# Substitutions in a nanobody directed at a heme iron utilization protein

The target is a heme iron utilization protein from Pseudomonadota.

Target sequence: MTIKNINSDLEERLNEVKNGVINHMNKDHAEANLTYVRALAGVPDATSARIIDFDQFRVSLTAETLNGSSNVQVQFLEPLEKSEDIRPALIKLLKYARTRG

Starting nanobody, numbered sequentially along the chain: EVQLVESGGGVVQPGGSLRLSCAASGFTVSTYVMYWYRQAAGIERELIASIIPGFGTRYVDSVKGRFTISRDNSENTMYLQMNSLRAEDTGLYYCARWGGRGSLGGGGFDYWGQGTLVTVSS

A model of the two together, with the target as the first chain:
């Protein structure tokens, strides 16, 4: 599957787990969210960040700064191929972000 | 200015070998996730190999064991060594750089070249 094509079966399965994954990341992994936006999304002065959505290609976040908030997107290092890939992909993204920041 | 230029494509017999090059400028190849894609006639572009700093290389099953991605940091160039070529490997081969974020729905391919044609025929 190429990066430009949406796999509708995959997106349906992702949607089934989406709220649980987002809630878990925002509740238990706020430091990871902050790292994503500081190192990869061009908001080095962010003070917090929350995931608001994802699909097979990217995670969307709101980053907060002292001067306001912005919505940003960070692409996964490789497109997701199955819904079970989301957690490993977020971990890999975090490790990559740490090597750049 | 970020640029990627593929070269090394050509006509080769089945069982033959080619090495494709992806010369990069405007960024350092070793610090970015880089990809090789191919596109056969009538088919969507297919990701076939990737190299991820700190995580190594990955390949799709159809090329695993026959193709090897590598890079030369002194030349700022990524390579695809293609061995044991088959007729089904015929296509246009692209290199690409992970974009992070960007205009193409999240920046998967902010930059790529125009491709290099590989034809495997008897």
């Amino acid at each position: 599957m190429t990066i430009k094509n949406i796999n509708s079966d995959l997106e349906e399965r992702l949607n089934e787990v989406k709220n649980g994954v987002i809630n878990h990341m925002n509740k238990d992994h706020a430091e990871a969210n902050l790292t994503y936006v500081r190192a990869l999304a061009g908001v080095p002065d962010a003070t917090s960040a929350r995931i608001i959505d994802f699909d097979q290609f990217r995670v969307s976040l709101t980053a907060e700064t002292l001067n306001g908030s912005s919505n940003v997107q960070v692409q996964f290092l490789e497109p997701l191929e199955k819904s079970e890939d989301i957690r490993p992909a977020l971990i890999k993204l975090l490790k990559y972000a740490r090597t750049r920041g | 200015e970020v640029q990627l230029v593929e070269s090394g494509g050509g006509v080769v017999q089945p069982g033959g070998s080619l090495r494709l090059s992806c010369a990069a400028s405007g960024f350092t190849v070793s610090t970015y996730v880089m990809y090789w894609y191919r596109q056969a006639a009538g088919i969507e572009r297919e990701l076939i190999a990737s190299i991820i700093p700190g995580f190594g290389t990955r390949y799709v099953d159809s090329v695993k064991g026959r193709f090897t991605i590598s890079r030369d940091n002194s030349e700022n160039t990524m390579y695809l060594q293609m061995n044991s070529l088959r007729a089904e490997d015929t296509g246009l081969y692209y290199c690409a750089r992970w974009g992070g974020r960007g205009s193409l729905g999240g920046g998967g391919f902010d930059y790529w070249g125009q491709g290099t044609l590989v034809t495997v025929s008897s």

None of these binders has been made or assayed, and all structures and binding effects are computed predictions.

## Arginine in place of Ser103

The first variant puts arginine in place of Ser103, a binder CDR3 residue with no stable target contact. Relative to the starting design, it is predicted to be an equivalent binder. The arginine only grazes target Gln73, which probably adds little. The starting design remains the incumbent, the parent of each variant until one improves on it.

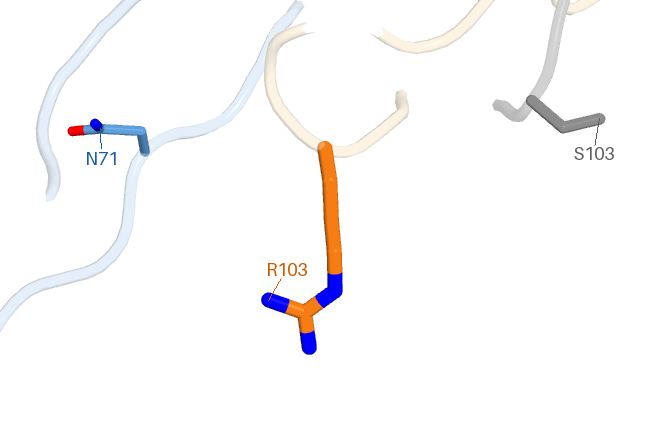
Arginine (orange) in place of Ser103 (gray) near target Asn71 (blue), with the old binder overlaid on the new pose. Throughout, dashed lines are the polar contacts of just the one model drawn; some don't hold up in repeat predictions, and the text doesn't count them.

## Proline in place of Phe55

Binder Phe55, in CDR2, rests against Lys92 and Lys95 on a target helix. Given proline in its place, the variant is expected to fall far short of the incumbent. No reliable bound structure emerges. Proline restricts the backbone and removes an amide hydrogen, so it may distort this loop.

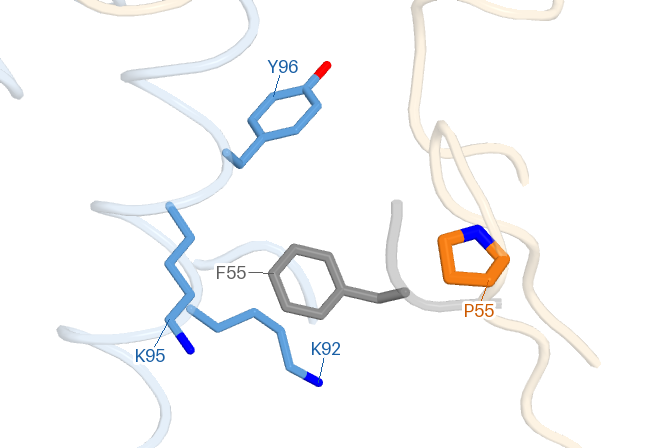
Proline in place of Phe55, overlaid on the earlier pose beside target Lys92, Lys95 and Tyr96.

## Glutamine in place of Ile52

This variant has glutamine in place of Ile52, a CDR2 residue lying against target Glu78. It is predicted to underperform the incumbent by a wide margin and cannot be placed on the target with confidence. A plausible cause is that a partly buried polar amide sheds water without finding replacement hydrogen bonds.

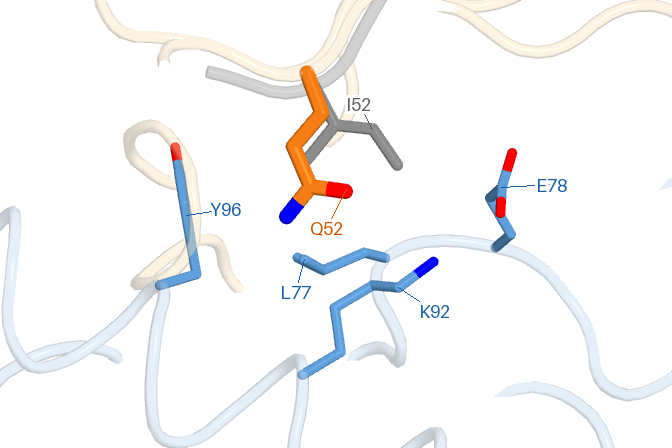
Glutamine in place of Ile52, overlaid on the earlier pose with target Leu77, Glu78, Lys92 and Tyr96.

## Alanine in place of Gly107

Alanine in place of Gly107 adds a methyl group at a CDR3 position with no persistent target contact. The computed verdict is neutral for binding. The alanine does not engage the target either, which may explain the tolerance. Elsewhere, binder Ser50 gains packing against target Glu78, while binder Glu44 loses its hydrogen bond to target Asn5.

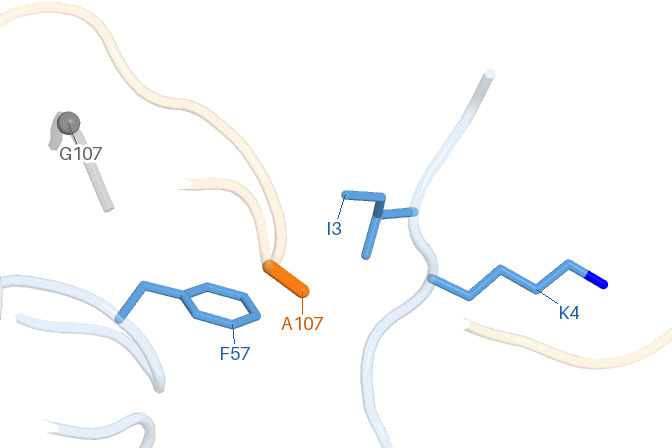
Alanine in place of Gly107 near target Ile3, Lys4 and Phe57, with the old binder overlaid on the new pose.

## Phenylalanine in place of Tyr35

Binder Tyr35, in CDR1, hydrogen-bonds to the backbone of target Leu77, and phenylalanine in its place keeps the ring without the hydroxyl. The substitution is predicted to be strongly affinity-reducing, and the binding mode becomes uncertain. Because only the hydroxyl is removed, its bond to the target backbone appears to be an important anchor.

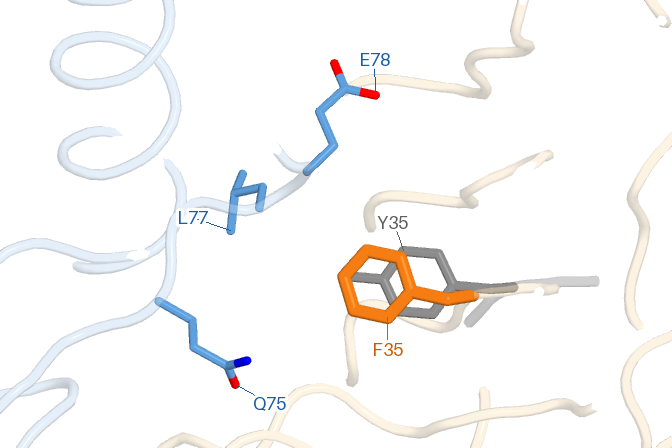
Phenylalanine in place of Tyr35, with target Gln75, Leu77 and Glu78.

## Glycine in place of Arg101

Binder Arg101, in CDR3, leans on target Ala41 and hydrogen-bonds to its backbone. Relative to the incumbent, glycine in its place is predicted to make a far better binder, and this variant becomes the incumbent.

Gly101 forms a backbone-to-backbone hydrogen bond with target Leu40. Further along the loop, binder Leu104 pairs its backbone with that of target Asn71 and packs against target Val72, while the backbone of binder Gly107 bonds to target Gln73. The small size and conformational freedom of glycine probably let CDR3 settle along this target strand, outweighing the lost arginine contacts.

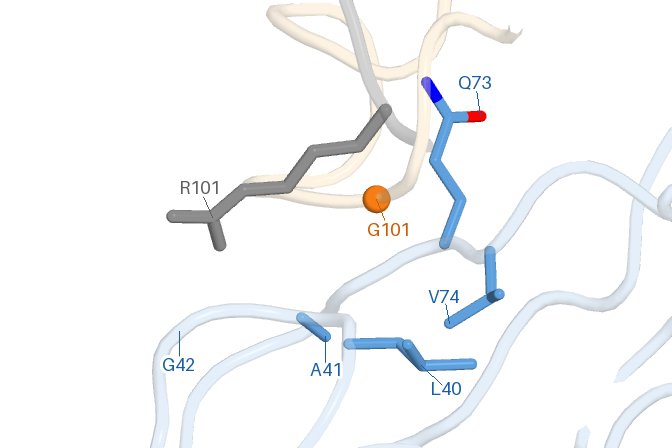
Glycine in place of Arg101, with target Leu40, Ala41, Gly42, Gln73 and Val74.

## Phenylalanine in place of Gly101

The newly adopted Gly101 meets target Leu40 backbone to backbone. Given phenylalanine in its place, binding is expected to fall well below that of the incumbent. The ring contacts target Leu40, Ala41, Gly42 and Val74, and binder Phe109 reaches target Gln73. However, binder Leu104 and Gly107 lose their hold on the target strand from Asn71 to Gln73. Local packing seems a poor exchange for that pairing.

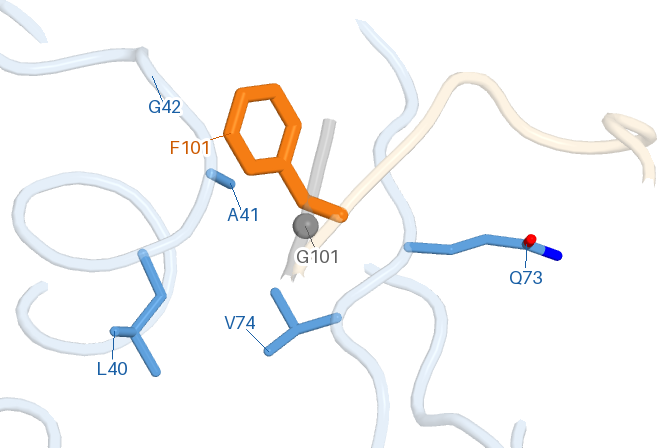
Phenylalanine in place of Gly101, beside target Leu40, Ala41, Gly42 and Val74.

## Proline in place of Val33

This variant carries proline in place of Val33, a CDR1 residue that sits against Tyr96 on the target helix. It is predicted to outperform the incumbent, so Pro33 is carried forward with Gly101. Proline touches the same tyrosine, and the contacts alone do not explain the gain. Its ring may hold CDR1 in a shape suited to binding.

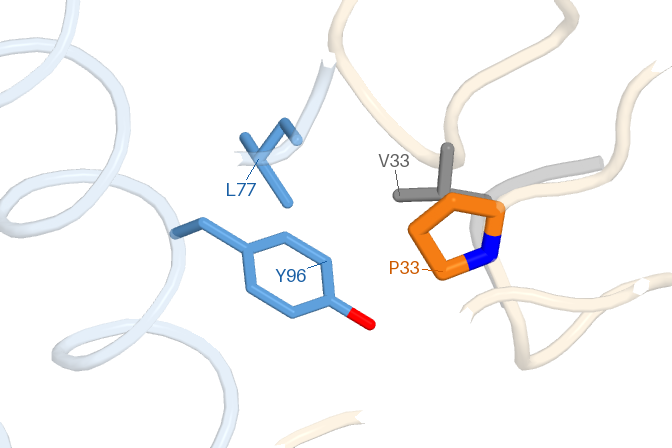
Proline in place of Val33, with target Leu77 and Tyr96.

## Tyrosine in place of Phe109

Binder Phe109, in CDR3, lies against target Arg58, and tyrosine in its place adds a hydroxyl. The modelled verdict is neutral for binding. Tyrosine keeps that contact and also touches target Met1, while the backbone of binder Asp110 bonds to target Gln75. These additions apparently contribute little, and Phe109 stays.

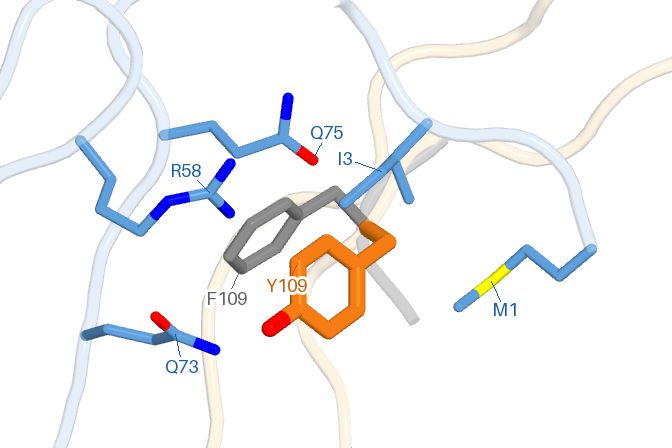
Tyrosine in place of Phe109, with target Met1, Ile3, Arg58, Gln73 and Gln75.

## Methionine in place of Gly101

Methionine in place of Gly101 introduces a flexible side chain where the binder backbone bonds to target Leu40. The change is predicted to be affinity-reducing. Methionine rests on target Ala41 and Gly42, and the backbone of binder Thr31 gains a bond to target Tyr96. The Leu40 bond disappears, however, and binder Leu104 releases target Asn71 and Val72. Even a pliable side chain appears to unseat the loop.

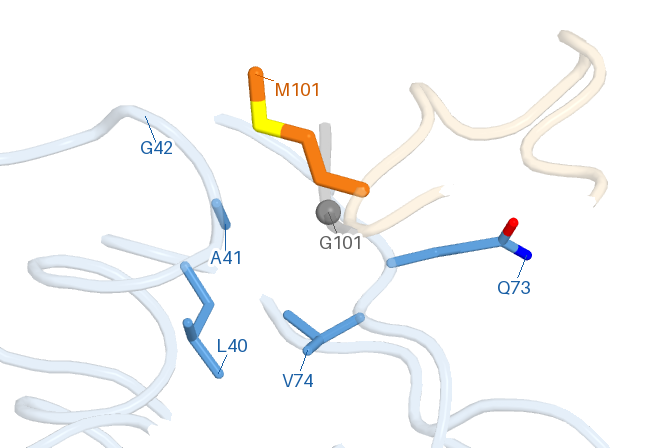
Methionine in place of Gly101, beside target Leu40, Ala41 and Gly42.

## Isoleucine in place of Pro33

Binder Pro33 contacts target Tyr96. Relative to the incumbent, isoleucine in its place makes a poorer binder in the prediction. Isoleucine touches both Tyr96 and Leu77 of the target, but binder Ile52 loses its packing against target Glu78. The larger side chain may crowd its neighbours, and any rigidity supplied by proline is forfeited.

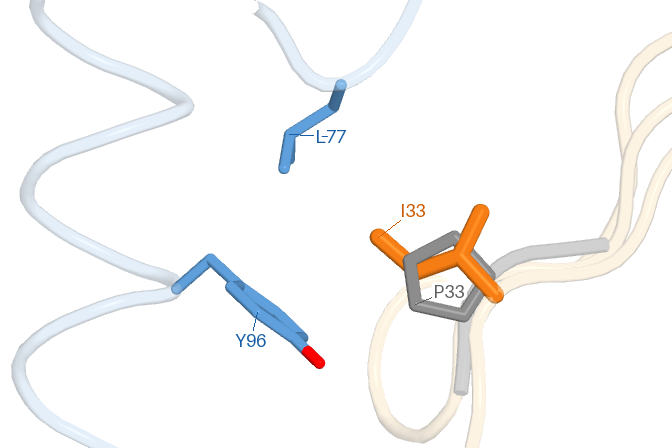
Isoleucine in place of Pro33, with target Leu77 and Tyr96.

## Leucine in place of Trp98

Binder Trp98, in CDR3, nestles among target Leu40, Gln75, Leu77 and Tyr96 and hydrogen-bonds to the target backbone at Gln75 and Phe76. Given leucine in its place, the variant is expected to fall far short of the incumbent. No dependable pose is obtained. Leucine has neither the broad surface nor the hydrogen-bond donor of the indole, so it probably leaves a central site underfilled.

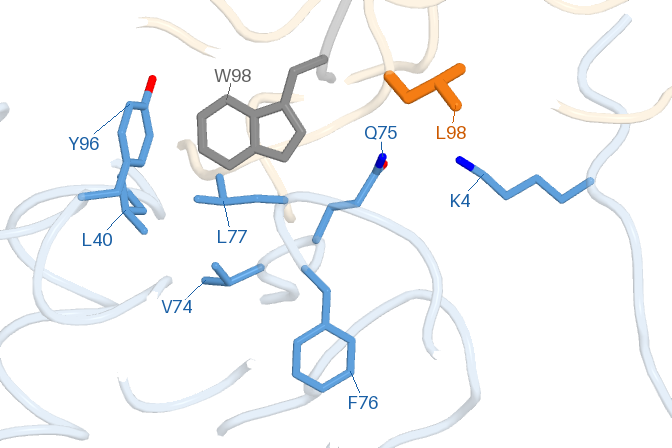
Leucine in place of Trp98, with target Leu40, Gln75, Phe76, Leu77 and Tyr96.

## Valine in place of Ile52

In the incumbent, Ile52 packs against target Leu77 and Glu78, and valine in its place is one carbon smaller. The variant is predicted to match the incumbent. Valine makes only glancing contact with target Leu77, Glu78, Lys92 and Tyr96. Together with the glutamine result, this suggests that a branched, nonpolar side chain matters more here than tight packing.

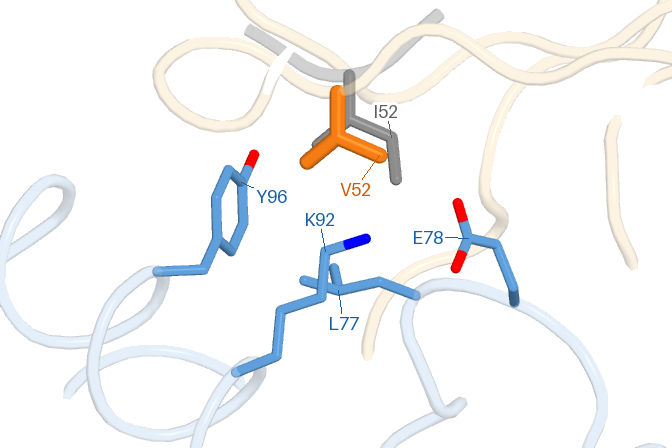
Valine in place of Ile52, with target Leu77, Glu78, Lys92 and Tyr96.

## Asparagine in place of Gly101

Asparagine in place of Gly101 puts a small polar side chain on the residue that bonds to the backbone of target Leu40. The computed verdict is strongly destabilizing for binding. Asparagine touches target Ala41, but the Leu40 bond is lost, as are the contacts of binder Leu104 with target Asn71 and Val72. Asparagine can often adopt glycine-like backbone angles, so the position seems to need the absence of a side chain.

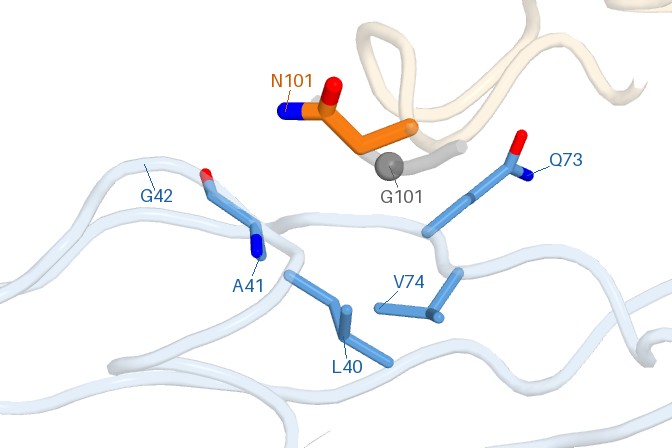
Asparagine in place of Gly101, beside target Leu40, Ala41 and Gly42.

## Valine in place of Phe55

In the incumbent, Phe55 spans target Lys92, Lys95 and Tyr96. Valine in its place is predicted to be affinity-neutral. Valine reaches only Lys92, but binder Thr31 and Pro53 gain contacts with target Tyr96, and binder Trp98 with target Val74. Binder Ile52 stops packing against target Glu78, and binder Gly99 loses its backbone bond to target Gln75. These shifts may cancel, and the aromatic ring appears dispensable.

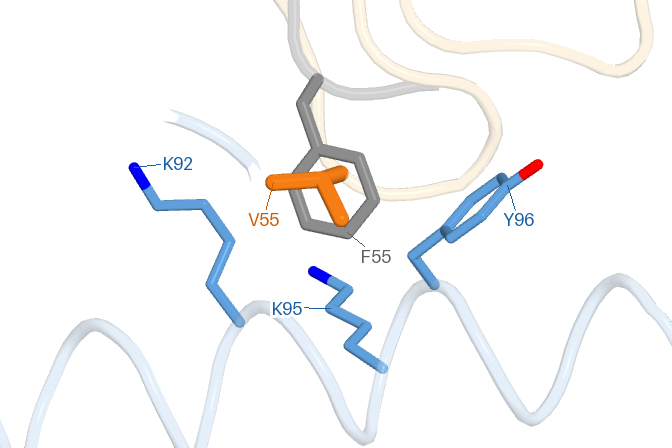
Valine in place of Phe55, with target Lys92, Lys95 and Tyr96.

## Asparagine in place of Phe109

Asparagine in place of Phe109 removes the binder ring that rests on target Arg58. Relative to the incumbent, the variant is modelled as an equivalent binder. Asparagine merely brushes target Arg58 and Gln75, while the backbone of binder Asp110 gains a bond to that glutamine. The ring's packing is probably minor or readily compensated.

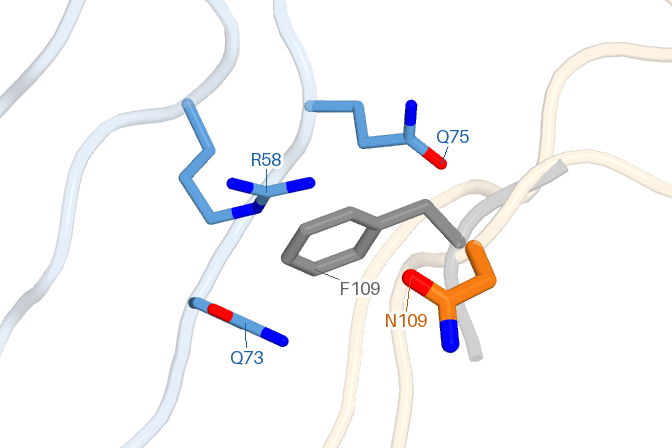
Asparagine in place of Phe109, with target Arg58, Gln73 and Gln75.

## Serine in place of Phe109

Binder Phe109, still in contact with target Arg58, is next exchanged for serine. Given this substitution, the variant is expected to equal the incumbent. The backbones of binder Ser109 and Asp110 bond to target Gln75, while that of binder Gly99 ceases to. The glutamine seems to trade partners with little net effect.

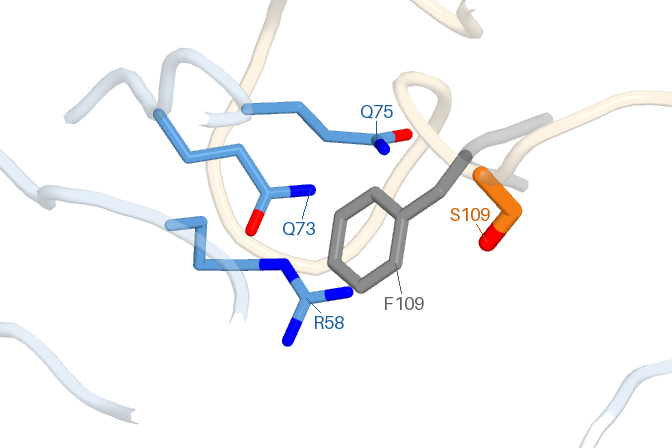
Serine in place of Phe109, with target Arg58, Gln73 and Gln75.

## Isoleucine in place of Phe55

Isoleucine in place of Phe55 puts an aliphatic group where the binder ring meets target Lys92, Lys95 and Tyr96. In predicted binding, the variant stands level with the incumbent. Isoleucine retains these contacts, although binder Ile52 no longer packs against target Glu78. A nonpolar surface, perhaps lying along the lysines' hydrocarbon stems, appears sufficient.

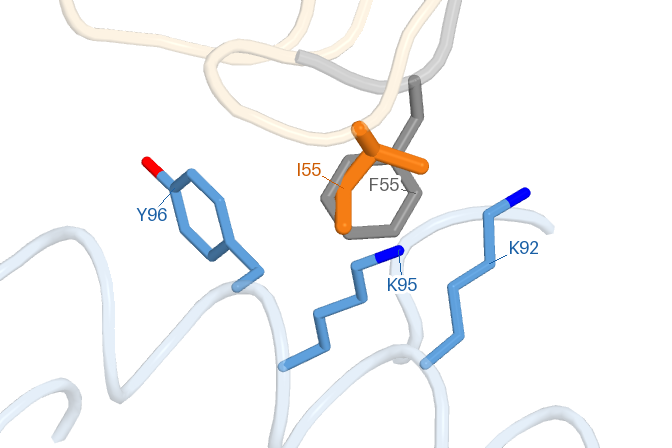
Isoleucine in place of Phe55, with target Lys92, Lys95 and Tyr96.

## Methionine in place of Ser103

This variant has methionine in place of Ser103, which in the incumbent skims target Asn71, Val72 and Gln73. The predicted verdict is neutral for binding, and serine is retained. Methionine packs against target Ser70, a contact that is probably too peripheral to matter.

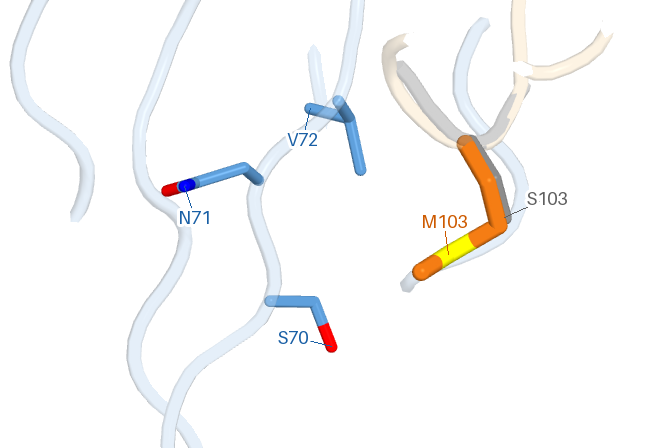
Methionine in place of Ser103, with target Ser70, Asn71 and Val72.

## The final design

The best design overall carries proline in place of Val33 and glycine in place of Arg101. It is predicted to bind far better than the starting nanobody, and its interface is modelled with moderate confidence.

Final sequence: EVQLVESGGGVVQPGGSLRLSCAASGFTVSTYPMYWYRQAAGIERELIASIIPGFGTRYVDSVKGRFTISRDNSENTMYLQMNSLRAEDTGLYYCARWGGGGSLGGGGFDYWGQGTLVTVSS

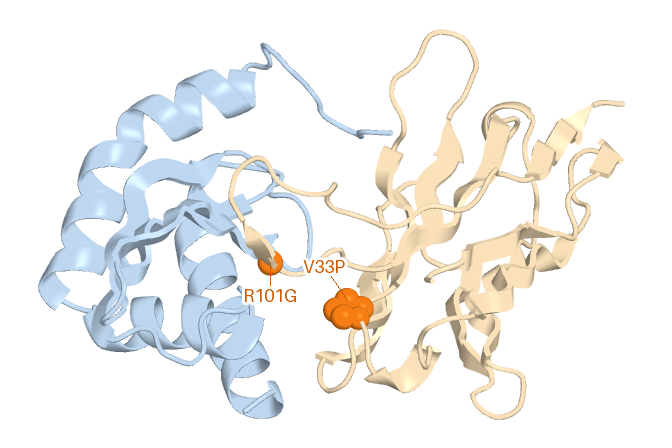
The final complex, with the target in pale blue, the binder in pale orange and the changed positions, Pro33 and Gly101, as orange spheres.

## What the target wants from a binder

The predictions favor a binder that hydrogen-bonds to the target's backbone. Binder Trp98 supplies a large indole that bonds to target Gln75 and Phe76 while packing among target Leu40, Leu77 and Tyr96, and binder Tyr35 supplies a hydroxyl for target Leu77. Glycine is preferred at binder position 101, apparently because it lets CDR3 follow the target strand, with binder Gly100, Gly102 and Leu104 pairing with the backbone of target Gln75, Gln73 and Asn71, respectively.

Around this core, the predictions favor proline at binder position 33, against target Tyr96. Isoleucine or valine suits binder position 52, and phenylalanine, isoleucine or valine suits position 55. Target Glu78 takes a hydrogen bond from binder Ser50 and a salt bridge from binder Arg58, although no variant tests these residues. Binder positions 103, 107 and 109 accept the substitutions tried without predicted benefit.

The predictions disfavor leucine at binder position 98, loss of the hydroxyl at 35, a polar amide at 52, proline at 55, the bulkier isoleucine at 33 and every side chain tried at 101. At those last two positions, extra local packing comes with lost contacts elsewhere and weaker predicted binding, so a substitution is best judged across the whole interface.